The chemical problem at this site is how to hold a stretch of protein that is both greasy and charged. Near the end of the target chain, a helix bearing histidine and arginine gives way to a loop of small alanines, neighbouring aspartates and a leucine. A partner has to satisfy polar groups that water already serves well.

The target is a thioesterase family protein from Achromobacter: MPQLTDDTIAAYGVETGWRFGLEFDVRWSELDAFRHVNHRAHLGWFEEVRNAMFLELDYPPFALNGAGPVIRELGVGYDKPIGIATRVVATGKFAWLKNSSFRMEFAVWHQGRVASSHAICVWLCNASGEKVVLSESLRERIHRLYAADDLR

We start from this 92-residue minibinder: SSEEKKNLVSKEELKEVLEEAKQELREKGVKFTEHESARAAVDLVKEKLLKKYGSEFRKSESQALKVRREKGNLYLVAYMPNGEILKFKITD

Every structure and binding effect here is a prediction, not a measurement, and may be mistaken.

In the starting model, the binder's first strand runs along the target's loop, with Val67 and Arg69 making backbone hydrogen bonds to target Asp150. From the binder's second helix, His35 and Arg39 reach target Asp149. This design is our initial running best.

We begin with valine in place of Gln63 and glycine in place of Arg69. Within the binder, this change sharply decreases predicted affinity for the target. Gln63, in a loop, rested against target Arg19, while Arg69 lay against target Leu151. The variant has no reliable docked structure, so we cannot inspect new contacts. Glycine may loosen a strand that needs to stay extended.

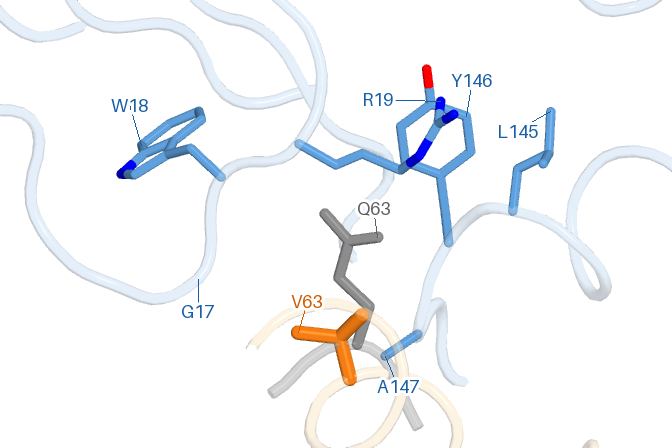
Valine in place of Gln63 near target Arg19 and Ala147, with the old side chain gray, the new one orange and target residues blue. Here and below, any dashes link polar atoms that lie close in one sampled model; the discussion ignores those that don't recur across predictions.

Now take tyrosine in place of Arg39 and lysine in place of Tyr79. The pair seems, in the prediction, to diminish affinity greatly. Arg39 formed a salt bridge with target Asp149, which neutral tyrosine cannot reproduce. Tyr79, on the second strand, only grazed target His143. No dependable binding mode emerges, and the missing charge pair is a plausible cause.

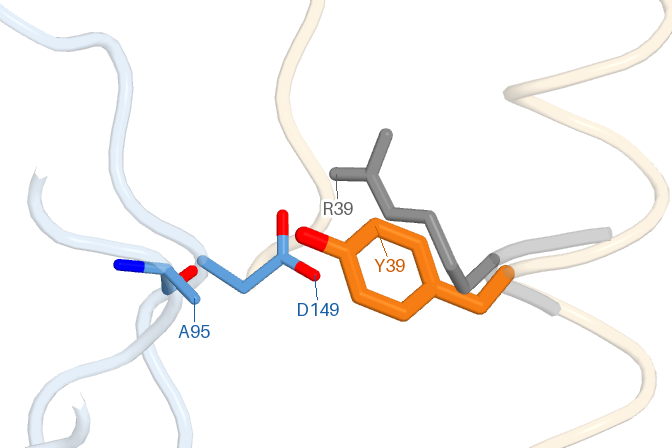
Tyrosine in place of Arg39, laid onto the earlier pose beside target Ala95 and Asp149.

Next come tyrosine in place of Arg58 and glycine in place of Val67. Against the running best, this variant loses heavily on predicted affinity. Arg58, in a loop, leaned on target Thr16. Val67 touched target Asp149 and bonded through its backbone to both aspartates. Glycine keeps those backbone groups but lacks valine's preference for a strand, which may be why the model cannot place the binder with confidence.

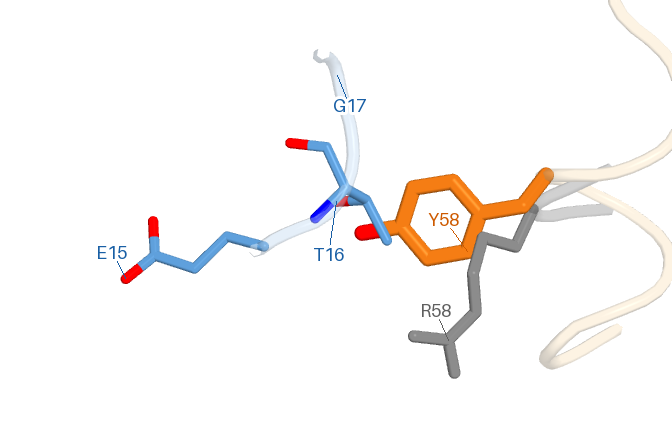
Tyrosine in place of Arg58, overlaid on the earlier pose near target Glu15, Thr16 and Gly17.

At the same positions, we try lysine in place of Arg58 and threonine in place of Val67. This change greatly decreases the binder's computed affinity. Lysine keeps the charge, and threonine keeps valine's shape while exchanging a methyl for a hydroxyl. Even so, the docking becomes uncertain. Perhaps the spot beside target Asp149 suits a nonpolar group.

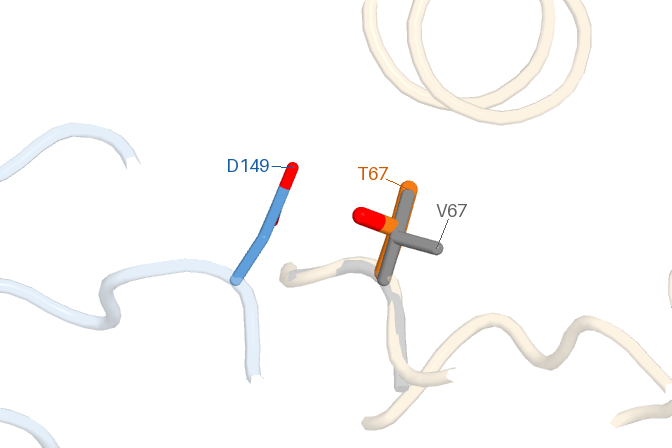
Threonine in place of Val67, set onto the earlier pose next to target Asp149.

Then we pair lysine in place of Arg58 with isoleucine in place of Val67. These mutations seem to diminish predicted affinity, though less severely. Lys58 still meets target Thr16, and Ile67 keeps valine's contacts, but binder Lys66 loses its hydrogen bond to target His143. Only position 67 differs from the previous variant, so isoleucine is better tolerated than threonine here, probably because it is hydrophobic.

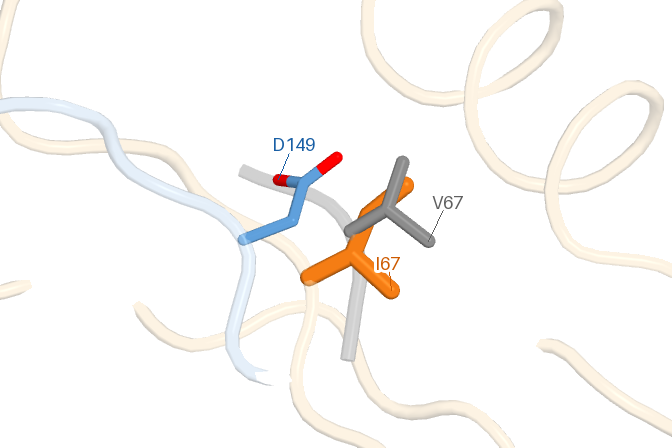
Isoleucine in place of Val67 beside target Asp149.

Consider glutamate in place of Gln63 with tyrosine in place of Arg69. Against the running best, the variant loses by a wide margin on modelled affinity. Glutamate might have paired with target Arg19, and tyrosine might have covered target Leu151, but no trustworthy complex shows either. Both mutations make the binder more negative, which could matter near the target's aspartates.

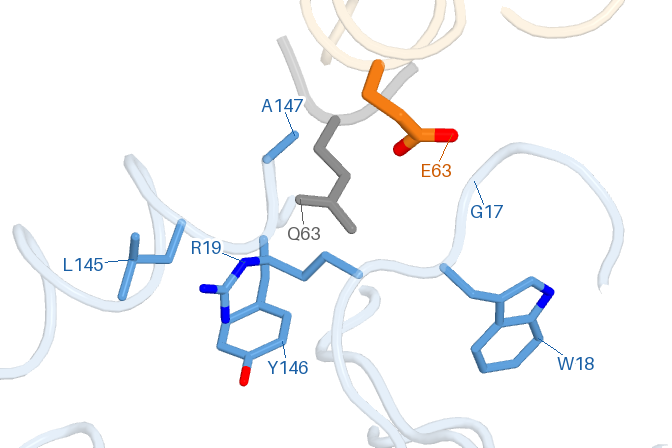
Glutamate in place of Gln63 near target Trp18, Arg19 and Tyr146.

We turn to methionine in place of His35 and alanine in place of Lys66. Within the binder, this change decreases expected affinity steeply. His35 hydrogen-bonded to target Asp149 and touched Leu151, while Lys66 bonded to target His143 and lay across Ala147 and Ala148. Neither new side chain can donate a hydrogen bond. The binder finds no convincing position, and we cannot apportion the blame.

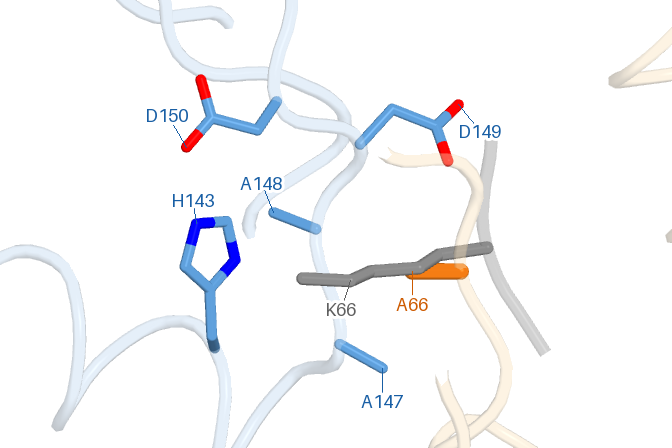
Alanine in place of Lys66 near target His143, Ala147 and Ala148.

Now we have lysine in place of His35 and aspartate in place of Arg69. In the calculation, they seem to diminish affinity drastically. Again the complex is too uncertain to read. Lysine may not copy histidine's fit between target Asp149 and Leu151, and aspartate, a poor strand former, brings negative charge toward an acidic loop.

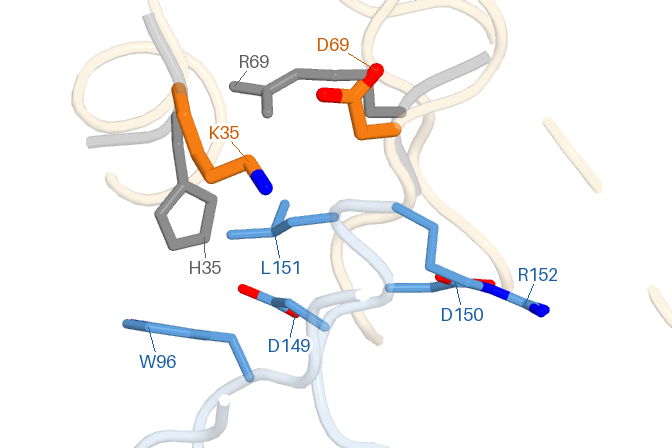
Lysine in place of His35 and aspartate in place of Arg69, superposed on the earlier pose near target Trp96, Asp149, Asp150 and Leu151.

Next, arginine in place of Gln63 goes with glutamate in place of Arg69. Against the running best, this variant loses on predicted affinity. Arg63 gives up the contact with target Arg19 and finds no lasting substitute. Glu69 keeps the backbone bond to target Asp150 but no longer covers Leu151, which suggests that arginine's long side chain does useful packing there. Binder Tyr79 gains a contact with target Arg144, apparently too little to compensate.

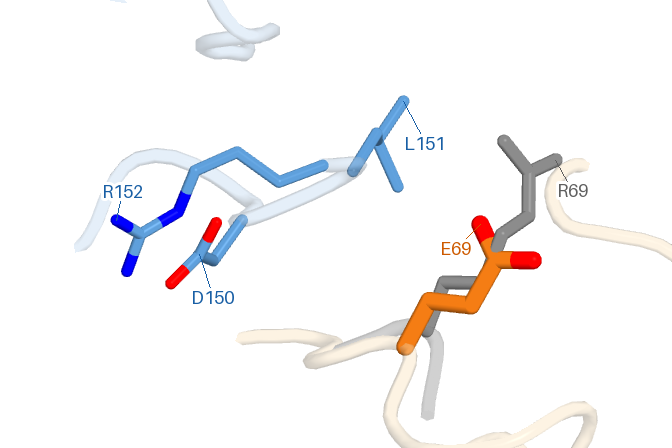
Glutamate in place of Arg69 alongside target Asp150, Leu151 and Arg152.

Take phenylalanine in place of Gln63 and tyrosine in place of Val67. This change decreases the binder's predicted affinity by a large amount, and no credible arrangement of the chains results. Valine sat where the backbones meet, against target Asp149, so an aromatic ring there could crowd the pairing. Phenylalanine's share is unknown.

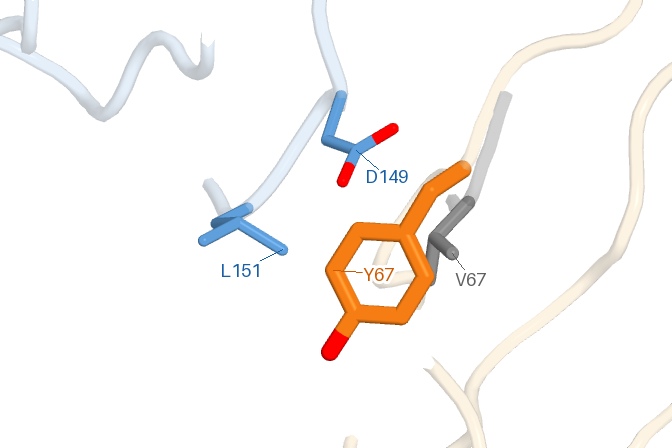
Tyrosine in place of Val67, laid onto the earlier pose near target Asp149 and Leu151.

We move to methionine in place of Gln63 and asparagine in place of Arg68. Together they seem to enhance computed affinity. Met63 leaves target Arg19 and makes no persistent contact. Asn68 still rests on target Asp150 but lacks arginine's salt bridge to it. The contacts do not explain the gain, though they suggest that both lost interactions are dispensable. We carry both mutations forward in a new running best.

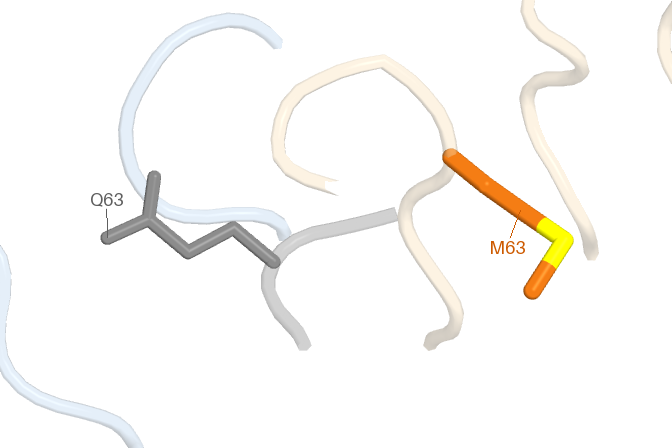
Methionine in place of Gln63, with the old binder laid onto the new pose and no target residue near enough to draw.

On that design, we put lysine in place of Glu36 and arginine in place of Asn68. Against the running best, the variant loses badly on predicted affinity. Arg68 restores the salt bridge to target Asp150, and position 36, on the second helix, has no stable target contact with either residue. Nothing in these contacts accounts for the drop. Reversing a charge beside binder His35 might disturb the helix, but that is conjecture.

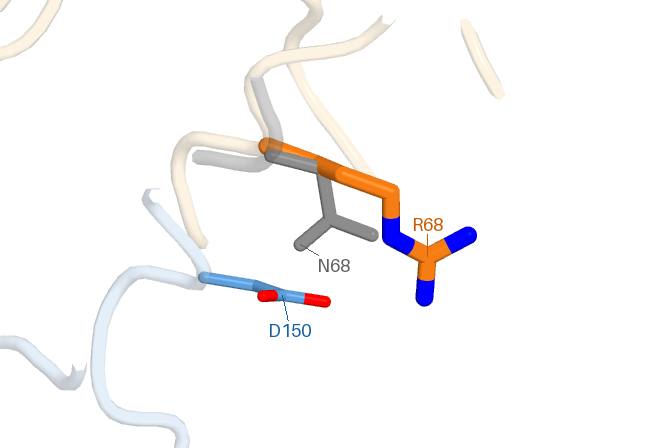
Arginine in place of Asn68 next to target Asp150.

Now try arginine in place of Lys66 and leucine in place of Val67. Within the binder, this change decreases modelled affinity for the target. Arg66 touches target His143, Ala147 and Ala148 but drops the hydrogen bond to His143. Leu67 preserves the backbone bonds, while binder His35 loses its packing against target Asp149. The larger side chains may shift the fit around the loop.

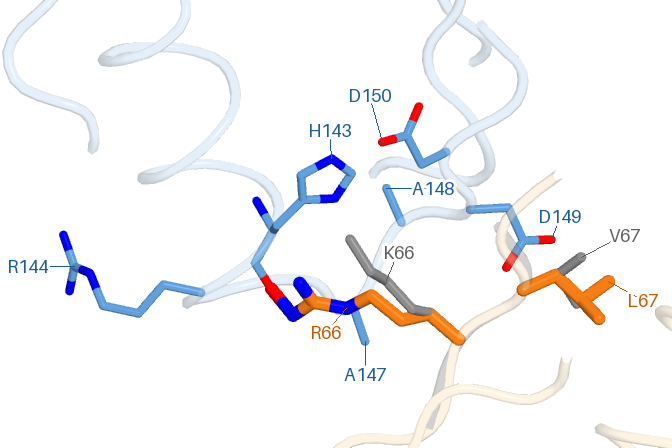
Arginine in place of Lys66 and leucine in place of Val67, facing target His143, Ala147, Ala148 and Asp149.

Here are asparagine in place of Arg39 and histidine in place of Ala64. They seem to diminish predicted affinity severely, leaving the binding mode unresolved. Ala64 only brushed target Ala147, whereas Arg39 lay against target Asp149 and paired with its charge. Asparagine is short and neutral, so as with tyrosine earlier, the lost salt bridge is a reasonable suspect.

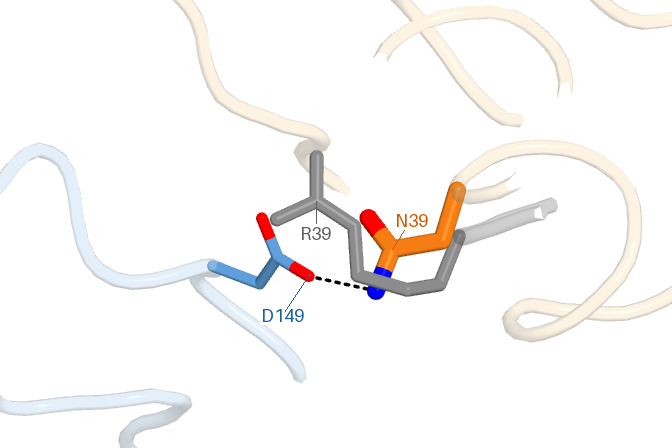
Asparagine in place of Arg39 near target Asp149.

We continue with arginine in place of Ala64 and methionine in place of Leu65. Against the running best, this variant wins on predicted affinity. Arg64 packs against target Ala147 and hydrogen-bonds to the backbone of target Arg144. Carbonyls at the end of a helix often lack partners and suit a positive donor. Met65, like leucine, hardly reaches Ala147. Arginine looks the likelier contributor, but it is not tested alone, and both mutations join the running best.

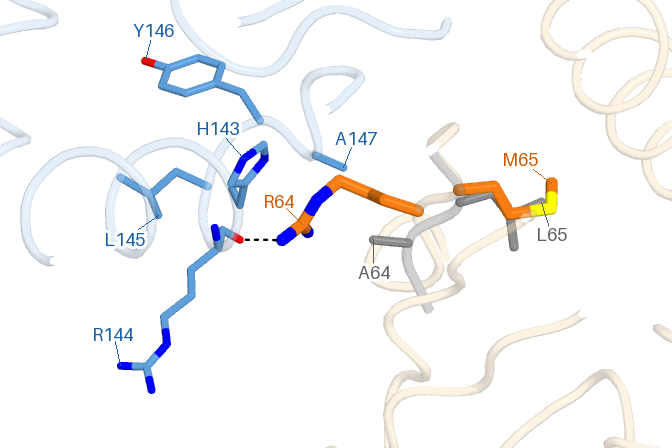
Arginine in place of Ala64 and methionine in place of Leu65, by target His143, Arg144 and Ala147.

Now we combine alanine in place of Lys66 with arginine in place of Asn68. This change increases the binder's predicted affinity. Ala66 keeps only the contact with target Ala147. Arg68 takes over the hydrogen bond to target His143 while resting on Asp150, so shrinking one side chain may make room for the other. Each mutation appeared earlier in a losing pair, which warns us that context matters. Both are kept.

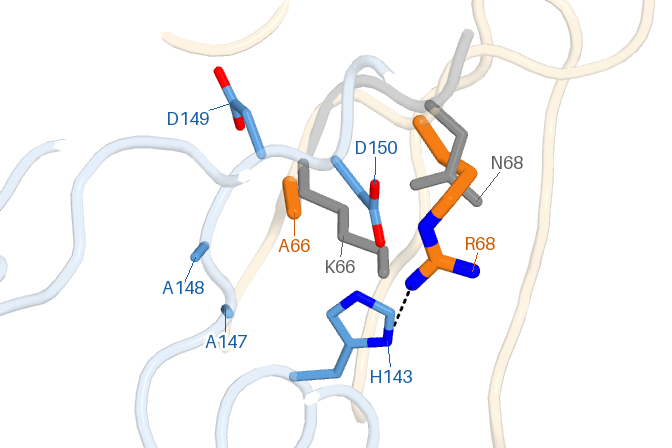
Alanine in place of Lys66 and arginine in place of Asn68, near target His143, Ala147 and Asp150.

That variant is the best overall, with a confidently modelled interface and predicted binding far better than the start. It carries Met63, Arg64, Met65 and Ala66, with position 68 back at arginine.

Its sequence is: SSEEKKNLVSKEELKEVLEEAKQELREKGVKFTEHESARAAVDLVKEKLLKKYGSEFRKSESMRMAVRREKGNLYLVAYMPNGEILKFKITD

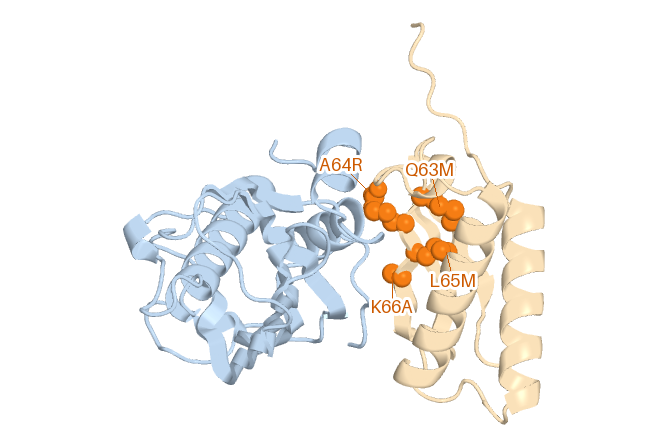
The final complex, with the target pale blue, the binder pale orange and side chains that differ from the start as orange spheres.

So what does this target want? The predictions favor a binder strand that pairs with target Asp150 through the backbone of positions 67 and 69, with compact, nonpolar valine at 67 and arginine at 69 covering target Leu151. They favor His35 and Arg39 as partners for target Asp149. At the end of the target's helix, they favor long donors: Arg64 for the backbone of Arg144, and Arg68 for His143, with a small alanine at 66. Binder Lys46 and Arg58 meet target Thr16, and binder Tyr79 lies against target His143 and Ala147.

Although every mutation came with a companion, the predictions argue against glycine in the pairing strand, polar or bulky residues at 67, acids at 69 and neutral residues at 39. Nor does a salt bridge to target Asp150 guarantee better predicted binding.